Researcher: The target is an HPr domain-containing protein from Candidatus Pacearchaeota, possibly just one domain of it: MSNNFYERTVTINDPEGIHERPSGAIALLAREYLGRVELDYEGMTVNAKNDMFVQSLGGLYEHSITVRVSPEHDKAQKTLDKLTELISSEEMTSSSTLLLTANQVLRSN

The starting nanobody, numbered sequentially, is: QVQLVQSGGGLVQAGGSLRLSCAASVRVESLFIVGWYRQAPGKQRELVADITRTGIIDYADSGKGRFTISRDNAKNTVYLQMNRLKPEDTAVYYCHAFDLGRPGEYAWGQGTQVTVSS

Co-folded model of the target and the binder:
Amino acid sequence: MSNNFYERTVTINDPEGIHERPSGAIALLAREYLGRVELDYEGMTVNAKNDMFVQSLGGLYEHSITVRVSPEHDKAQKTLDKLTELISSEEMTSSSTLLLTANQVLRSN
Amino acid sequence: QVQLVQSGGGLVQAGGSLRLSCAASVRVESLFIVGWYRQAPGKQRELVADITRTGIIDYADSGKGRFTISRDNAKNTVYLQMNRLKPEDTAVYYCHAFDLGRPGEYAWGQGTQVTVSS
């Protein structure tokens, strides 16, 4: 009996698309959900927990990609939200990693 | 590598409250996900609460309604406010971050013991 999915289609907003590094980040995040997490891109469906499979999609800038999470569960929707936030980010593997000095951390007044 | 330094914790009677704090070595608003896990003896580490960069909050059922996660960008700190504590909340609590560095990676705080006596 086919059952319930949560899914959402988003635009890939990183100009470099879904290359090796974003594929790793997507897979790490997807593994936190115990159920199935899939990506559907231009007729291909892959297991999102496998970074090599995600990379093989070759997801391109400004193209649409669908995230599918199953079975239905409270955490399924949260997993969908987190993955779609990541994939639609303009910098999927860049962060504003500005290290704070020890003084700045200690002086957090 | 992101470093997370925790404070708070300790011994409290059932029904009491504690606030856990976690200071980051990077701007906390730049972390993709930041939050809290806990691990009781003999159990697997489990999510307590987290918050994404855009403010999506996820609470575990065990603490929902009693625990509140918040982020204070001016103090570069994430808080877990724990109210109406129960003995079942006894665990080591870990601050946790998912940073989108190369490649994506997790960072963990050092852990702080929370003990709730009846």

Modeller: All structures and binding outcomes here are computed predictions, with nothing measured experimentally.

Researcher: What does P103T do in the binder's CDR3?

Modeller: It is predicted to be harmless, with no gain either. Neither proline nor threonine holds a lasting contact with the target, so the starting design remains the baseline.

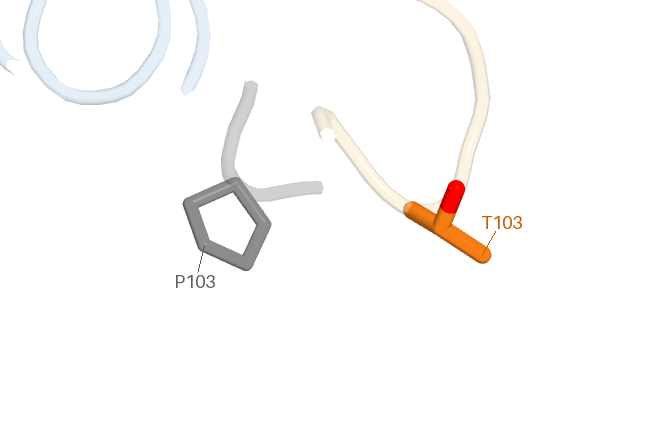
P103T is overlaid on the new pose, old side chain gray and new orange, with no target residue (blue in close-ups) near enough to draw. Each close-up shows one of several predicted models, with close polar atoms joined by dashes; the description keeps to bonds found in a majority of the models.

Researcher: And Y106F, also in CDR3?

Modeller: Predicted binding stays about the same, and tyrosine is kept. Phenylalanine loses the hydrogen bond to target E32 but still rests against L28 and E32, suggesting that the ring matters more than its hydroxyl.

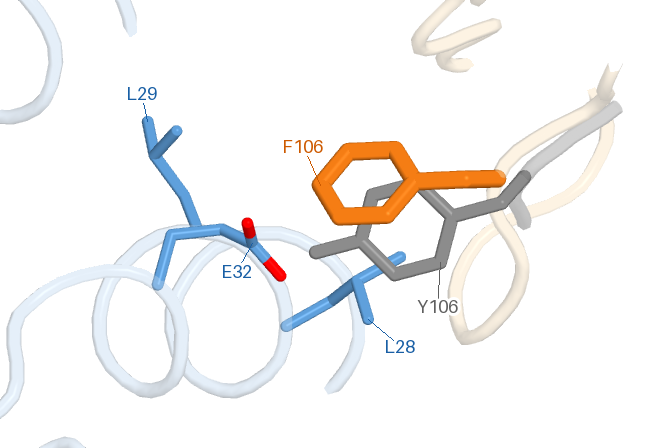
Y106F is shown with target L28, L29 and E32.

Researcher: What about D50S and I56G in CDR2, with D99N in CDR3?

Modeller: Together they are predicted to weaken binding greatly, and no reliable pose emerges. In the baseline, binder D50 forms a salt bridge with target K82, I56 lies against target D81, and D99 has no stable contact. Losing the charge pair or the packing could be responsible, but this variant cannot separate them.

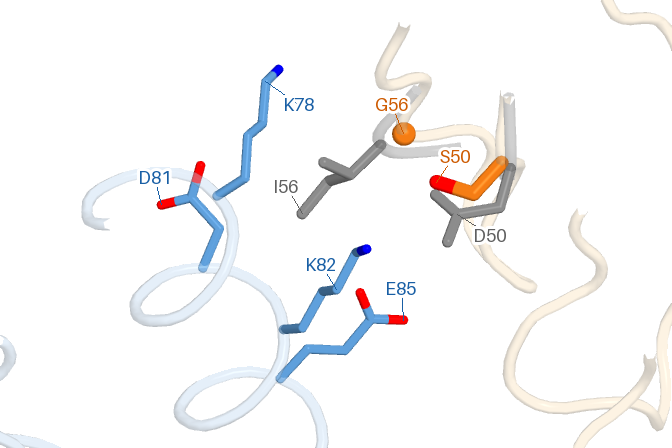
D50S and I56G are laid onto the baseline pose beside target K78, D81, K82 and E85.

Researcher: Suppose V26W and S30F in CDR1 are combined with D50N?

Modeller: That set is predicted to be very harmful, leaving the pose uncertain. Binder V26 only grazes target T97 in the baseline, and S30 has no regular partner. Asparagine cannot keep D50's salt bridge to target K82, which makes that loss a suspect again, though the two bulky additions could also contribute.

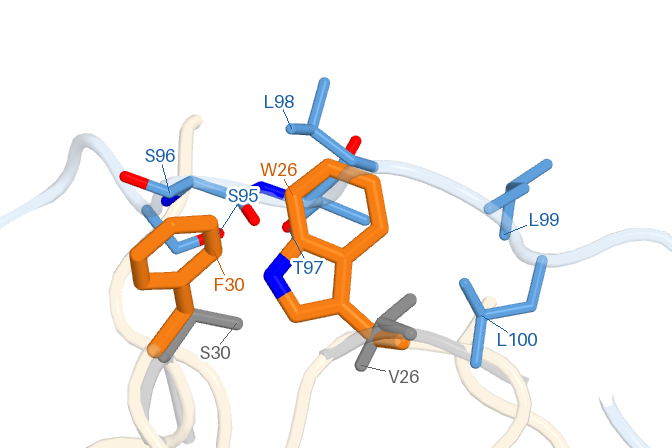
V26W and S30F are laid onto the baseline pose near target residues S95 to L100.

Researcher: How does S30F fare alone?

Modeller: By itself it is predicted to be harmless, though not worth keeping. The pose shifts, and the ring just brushes target S96 and Q104. The previous loss therefore seems to involve V26W, D50N or the combination.

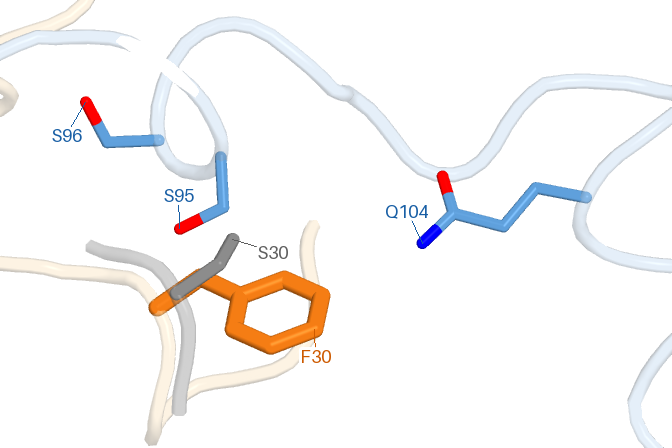
S30F appears with target S95, S96 and Q104.

Researcher: Back in CDR3, what does Y106V do?

Modeller: It is predicted to weaken binding, and the variant has no dependable pose. Valine is short and branched, so it probably cannot cover target L28 and E32 as either aromatic ring does.

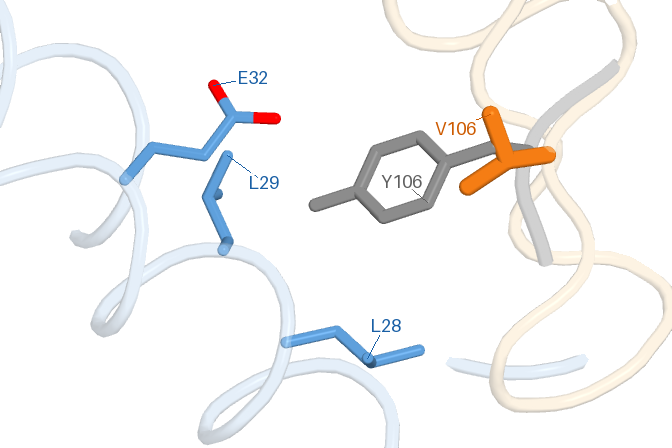
Y106V is placed on the baseline pose beside target L28, L29 and E32.

Researcher: And S30G in CDR1?

Modeller: Predicted binding is essentially unchanged, as is the baseline. Glycine only skims target S96. With serine, phenylalanine and glycine faring alike, this position appears to contribute little.

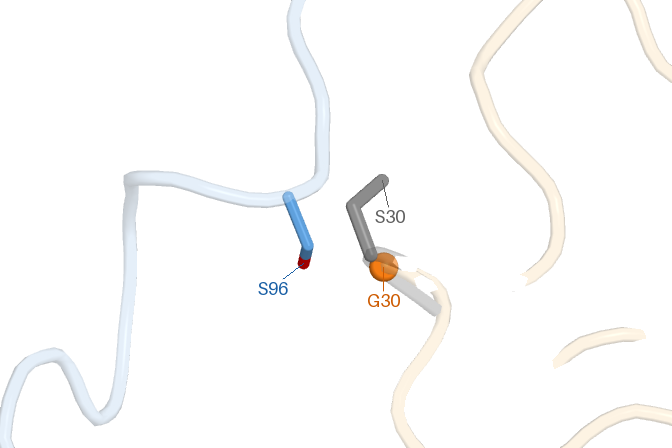
S30G is shown with target S96.

Researcher: What happens with T52G in CDR2?

Modeller: It is predicted to weaken binding sharply, with no trustworthy pose. Binder T52 packs against target K82 and hydrogen-bonds to E85 on the same helix. Glycine offers neither the methyl nor the hydroxyl, and may also loosen the loop.

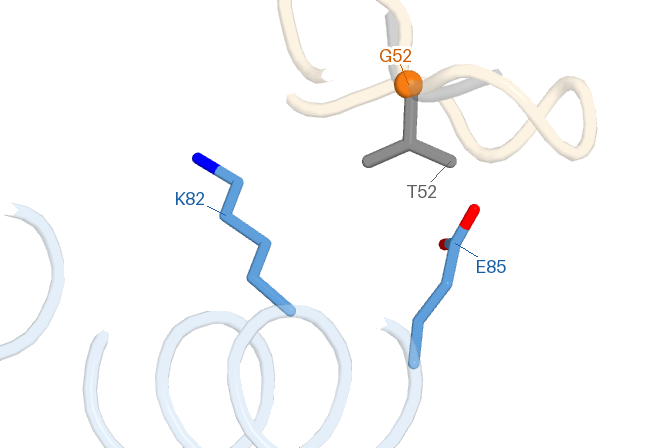
T52G is overlaid on the baseline pose with target K82 and E85.

Researcher: How about G101D in CDR3?

Modeller: The edit is predicted to be neutral and is not kept. Glycine grazes target S95, while aspartate, in a shifted pose, grazes R21, S94 and L98. Binder R53 gains a hydrogen bond to target S89, P103 settles on A25, and R102 leaves the like charge of target R21. These look favorable, so the contacts do not explain the lack of gain.

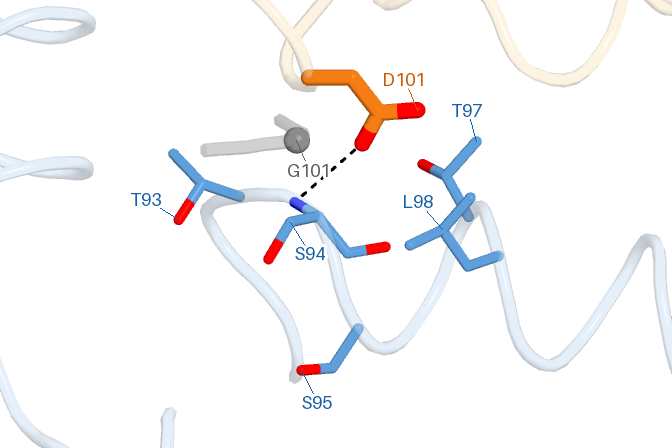
G101D is shown among target T93, S94, S95, T97 and L98.

Researcher: And G101T?

Modeller: It is also predicted to be harmless without helping, so glycine stays. Threonine packs against target loop residues S94 and L99, and the pose shifts, again separating binder R102 from target R21. Extra contact with this loop seems to add little.

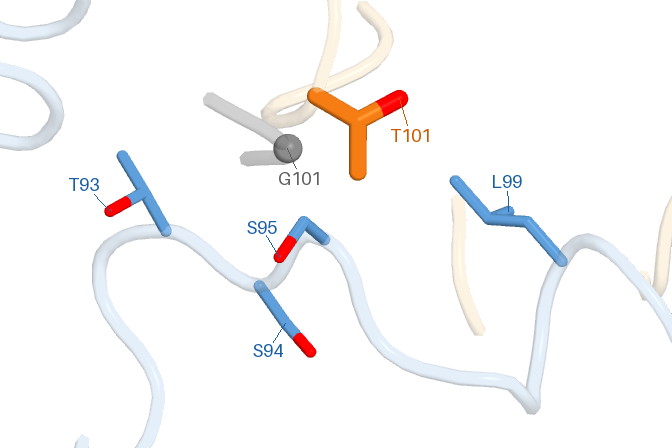
G101T appears with target T93, S94, S95 and L99.

Researcher: What does R102Y do next door?

Modeller: It is predicted to strengthen binding, and this variant becomes the baseline. Binder R102 lies against target R21, putting two positive charges together. Tyrosine makes no lasting contact, but the pose shifts and binder P103 packs against target A25. Relief of repulsion is plausible, though incomplete as an explanation, since both G101 variants separate those charges without benefit.

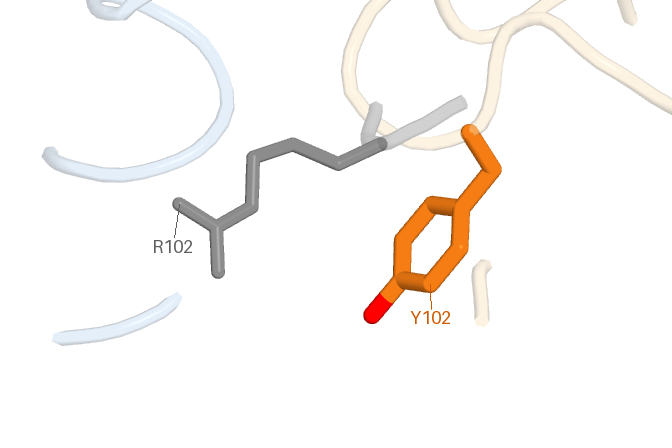
R102Y is overlaid on the new pose, with no target residue near enough to draw.

Researcher: What does P103T do on this baseline?

Modeller: Here it is predicted to be harmful, so proline stays. Binder P103 now rests on target R21 and A25, and threonine trades that packing for a hydrogen bond between its backbone and A25's. Binder Y102 gains packing on R21 and Y106 bonds to L28's backbone, but framework Y37 loses its hydrogen bond to target E32. The position probably matters more now that it meets the helix.

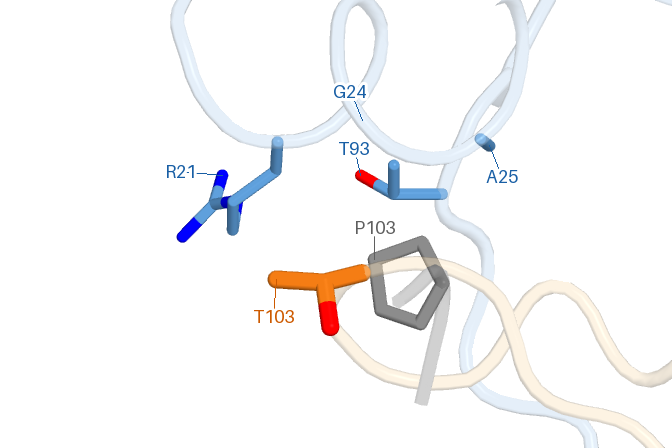
P103T is shown with target R21, G24, A25 and T93.

Researcher: What about Y106R?

Modeller: It is predicted to weaken binding. Arginine forms a salt bridge with target E32 but gives up tyrosine's packing on L28, and binder P103 loses contact with A25. Taken with phenylalanine and valine, this suggests that an aromatic ring over the leucine is worth more than a charge pair.

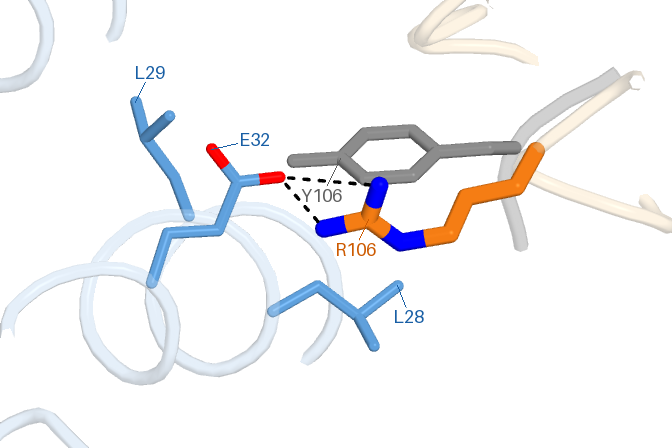
Y106R appears beside target L28, L29 and E32.

Researcher: And F98A, also in CDR3?

Modeller: That is predicted to be severely harmful. Binder F98 covers a hydrophobic patch of target A25, L28 and L29, whereas alanine hardly reaches L28. Binder F32 trades E85 for L29 and I56 picks up E85, but P103 leaves A25 and D50 nears the like charge of target E32. Uncovering the patch probably unsettles the wider interface.

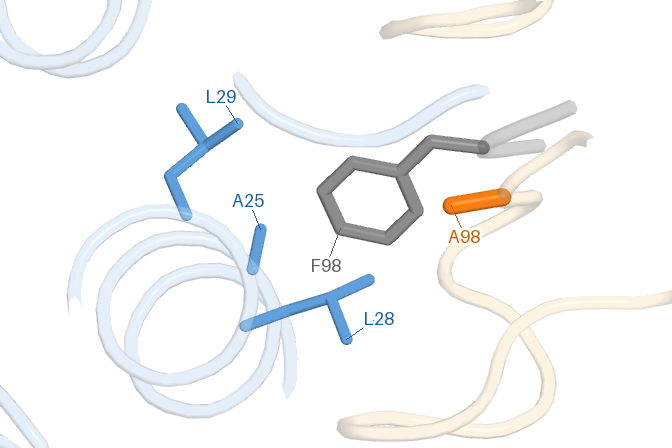
F98A is shown with target A25, L28 and L29.

Researcher: How does F32R in CDR1 fare?

Modeller: Binding is predicted to weaken greatly, and no convincing pose is found. Binder F32 sits against target E85 and L86. Arginine could in principle pair with the glutamate, but its charged tip is probably a poor substitute for a ring beside the leucine.

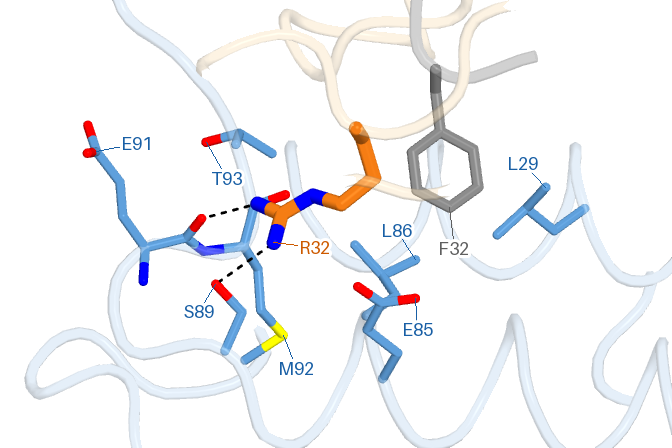
F32R is laid onto the baseline pose near target L29, E85, L86 and M92.

Researcher: What about G104H in CDR3?

Modeller: It is predicted to be helpful and joins R102Y in the baseline. Glycine and histidine both make only glancing contact with target L28, so the contacts do not explain the gain. Replacing glycine may restrict the loop's flexibility.

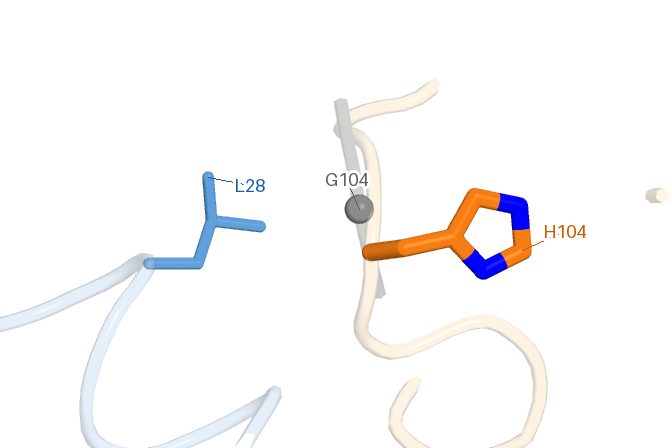
G104H appears with target L28.

Researcher: And T54G in CDR2, with F98L and P103T in CDR3?

Modeller: Together they are predicted to strengthen binding, and all three are kept. Binder G54 retains the backbone hydrogen bond to target E85, losing threonine's side-chain bond and packing. Binder L98 still covers A25 and L29, though not L28. T103 keeps proline's packing on R21 and A25, adds G24 and hydrogen-bonds to R21's backbone.

Elsewhere, binder I33 gains packing on target L29 and I56 on E85, while G101 loses a backbone hydrogen bond to R21. No single edit can take the credit. P103T alone is predicted to be harmless or harmful on earlier baselines, so its effect seems to depend on its surroundings.

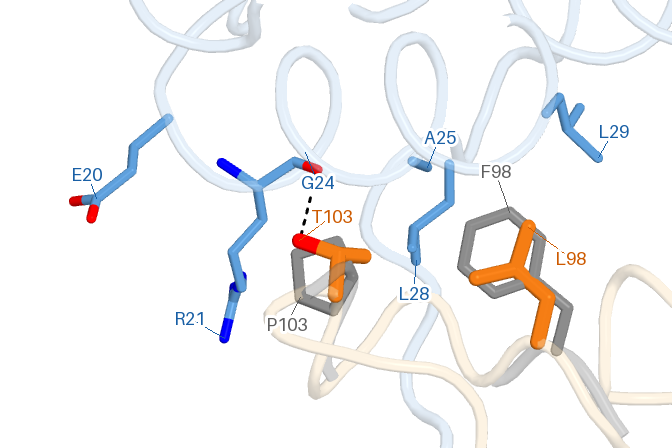
P103T and F98L are shown with target E20, R21, G24, A25, L28 and L29.

Researcher: Which design is best overall?

Modeller: That last variant, carrying T54G, F98L, R102Y, P103T and G104H. It has a confidently modelled interface and is predicted to bind far more strongly than the start: QVQLVQSGGGLVQAGGSLRLSCAASVRVESLFIVGWYRQAPGKQRELVADITRGGIIDYADSGKGRFTISRDNAKNTVYLQMNRLKPEDTAVYYCHALDLGYTHEYAWGQGTQVTVSS

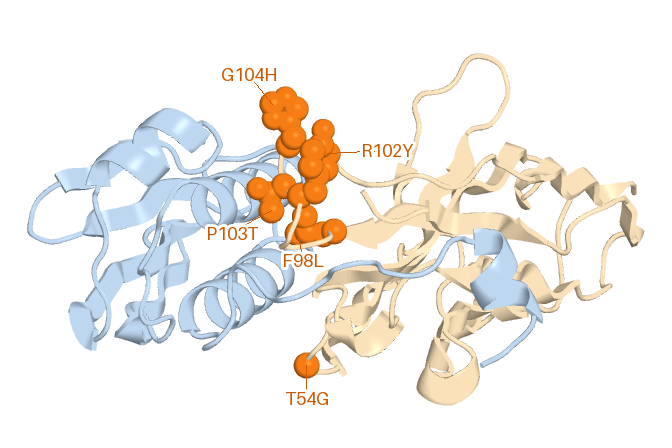
The final complex shows the target in pale blue, the binder in pale orange and the side chains changed from the start as orange spheres.

Researcher: What does this target want from a binder?

Modeller: The predictions favor hydrophobic cover for its exposed helical surface. That means a substantial nonpolar side chain at binder position 98 over target A25 and L29, an aromatic ring at 106 over L28 and E32, and phenylalanine at 32 against E85 and L86.

In CDR2, they favor threonine at 52 to hydrogen-bond with target E85, while the bond from 54 needs only backbone. Binder D50 and D58 pair with target K82, and D58 also with K75, although neither aspartate is tested alone. Near target R21, they favor uncharged tyrosine at 102 and histidine at 104, with threonine at 103 helpful only as part of a combination. Positions 30 and 101 appear tolerant.

The predictions argue against arginine at binder positions 32, 102 or 106, and against shrinking 52 to glycine, 98 to alanine or 106 to valine.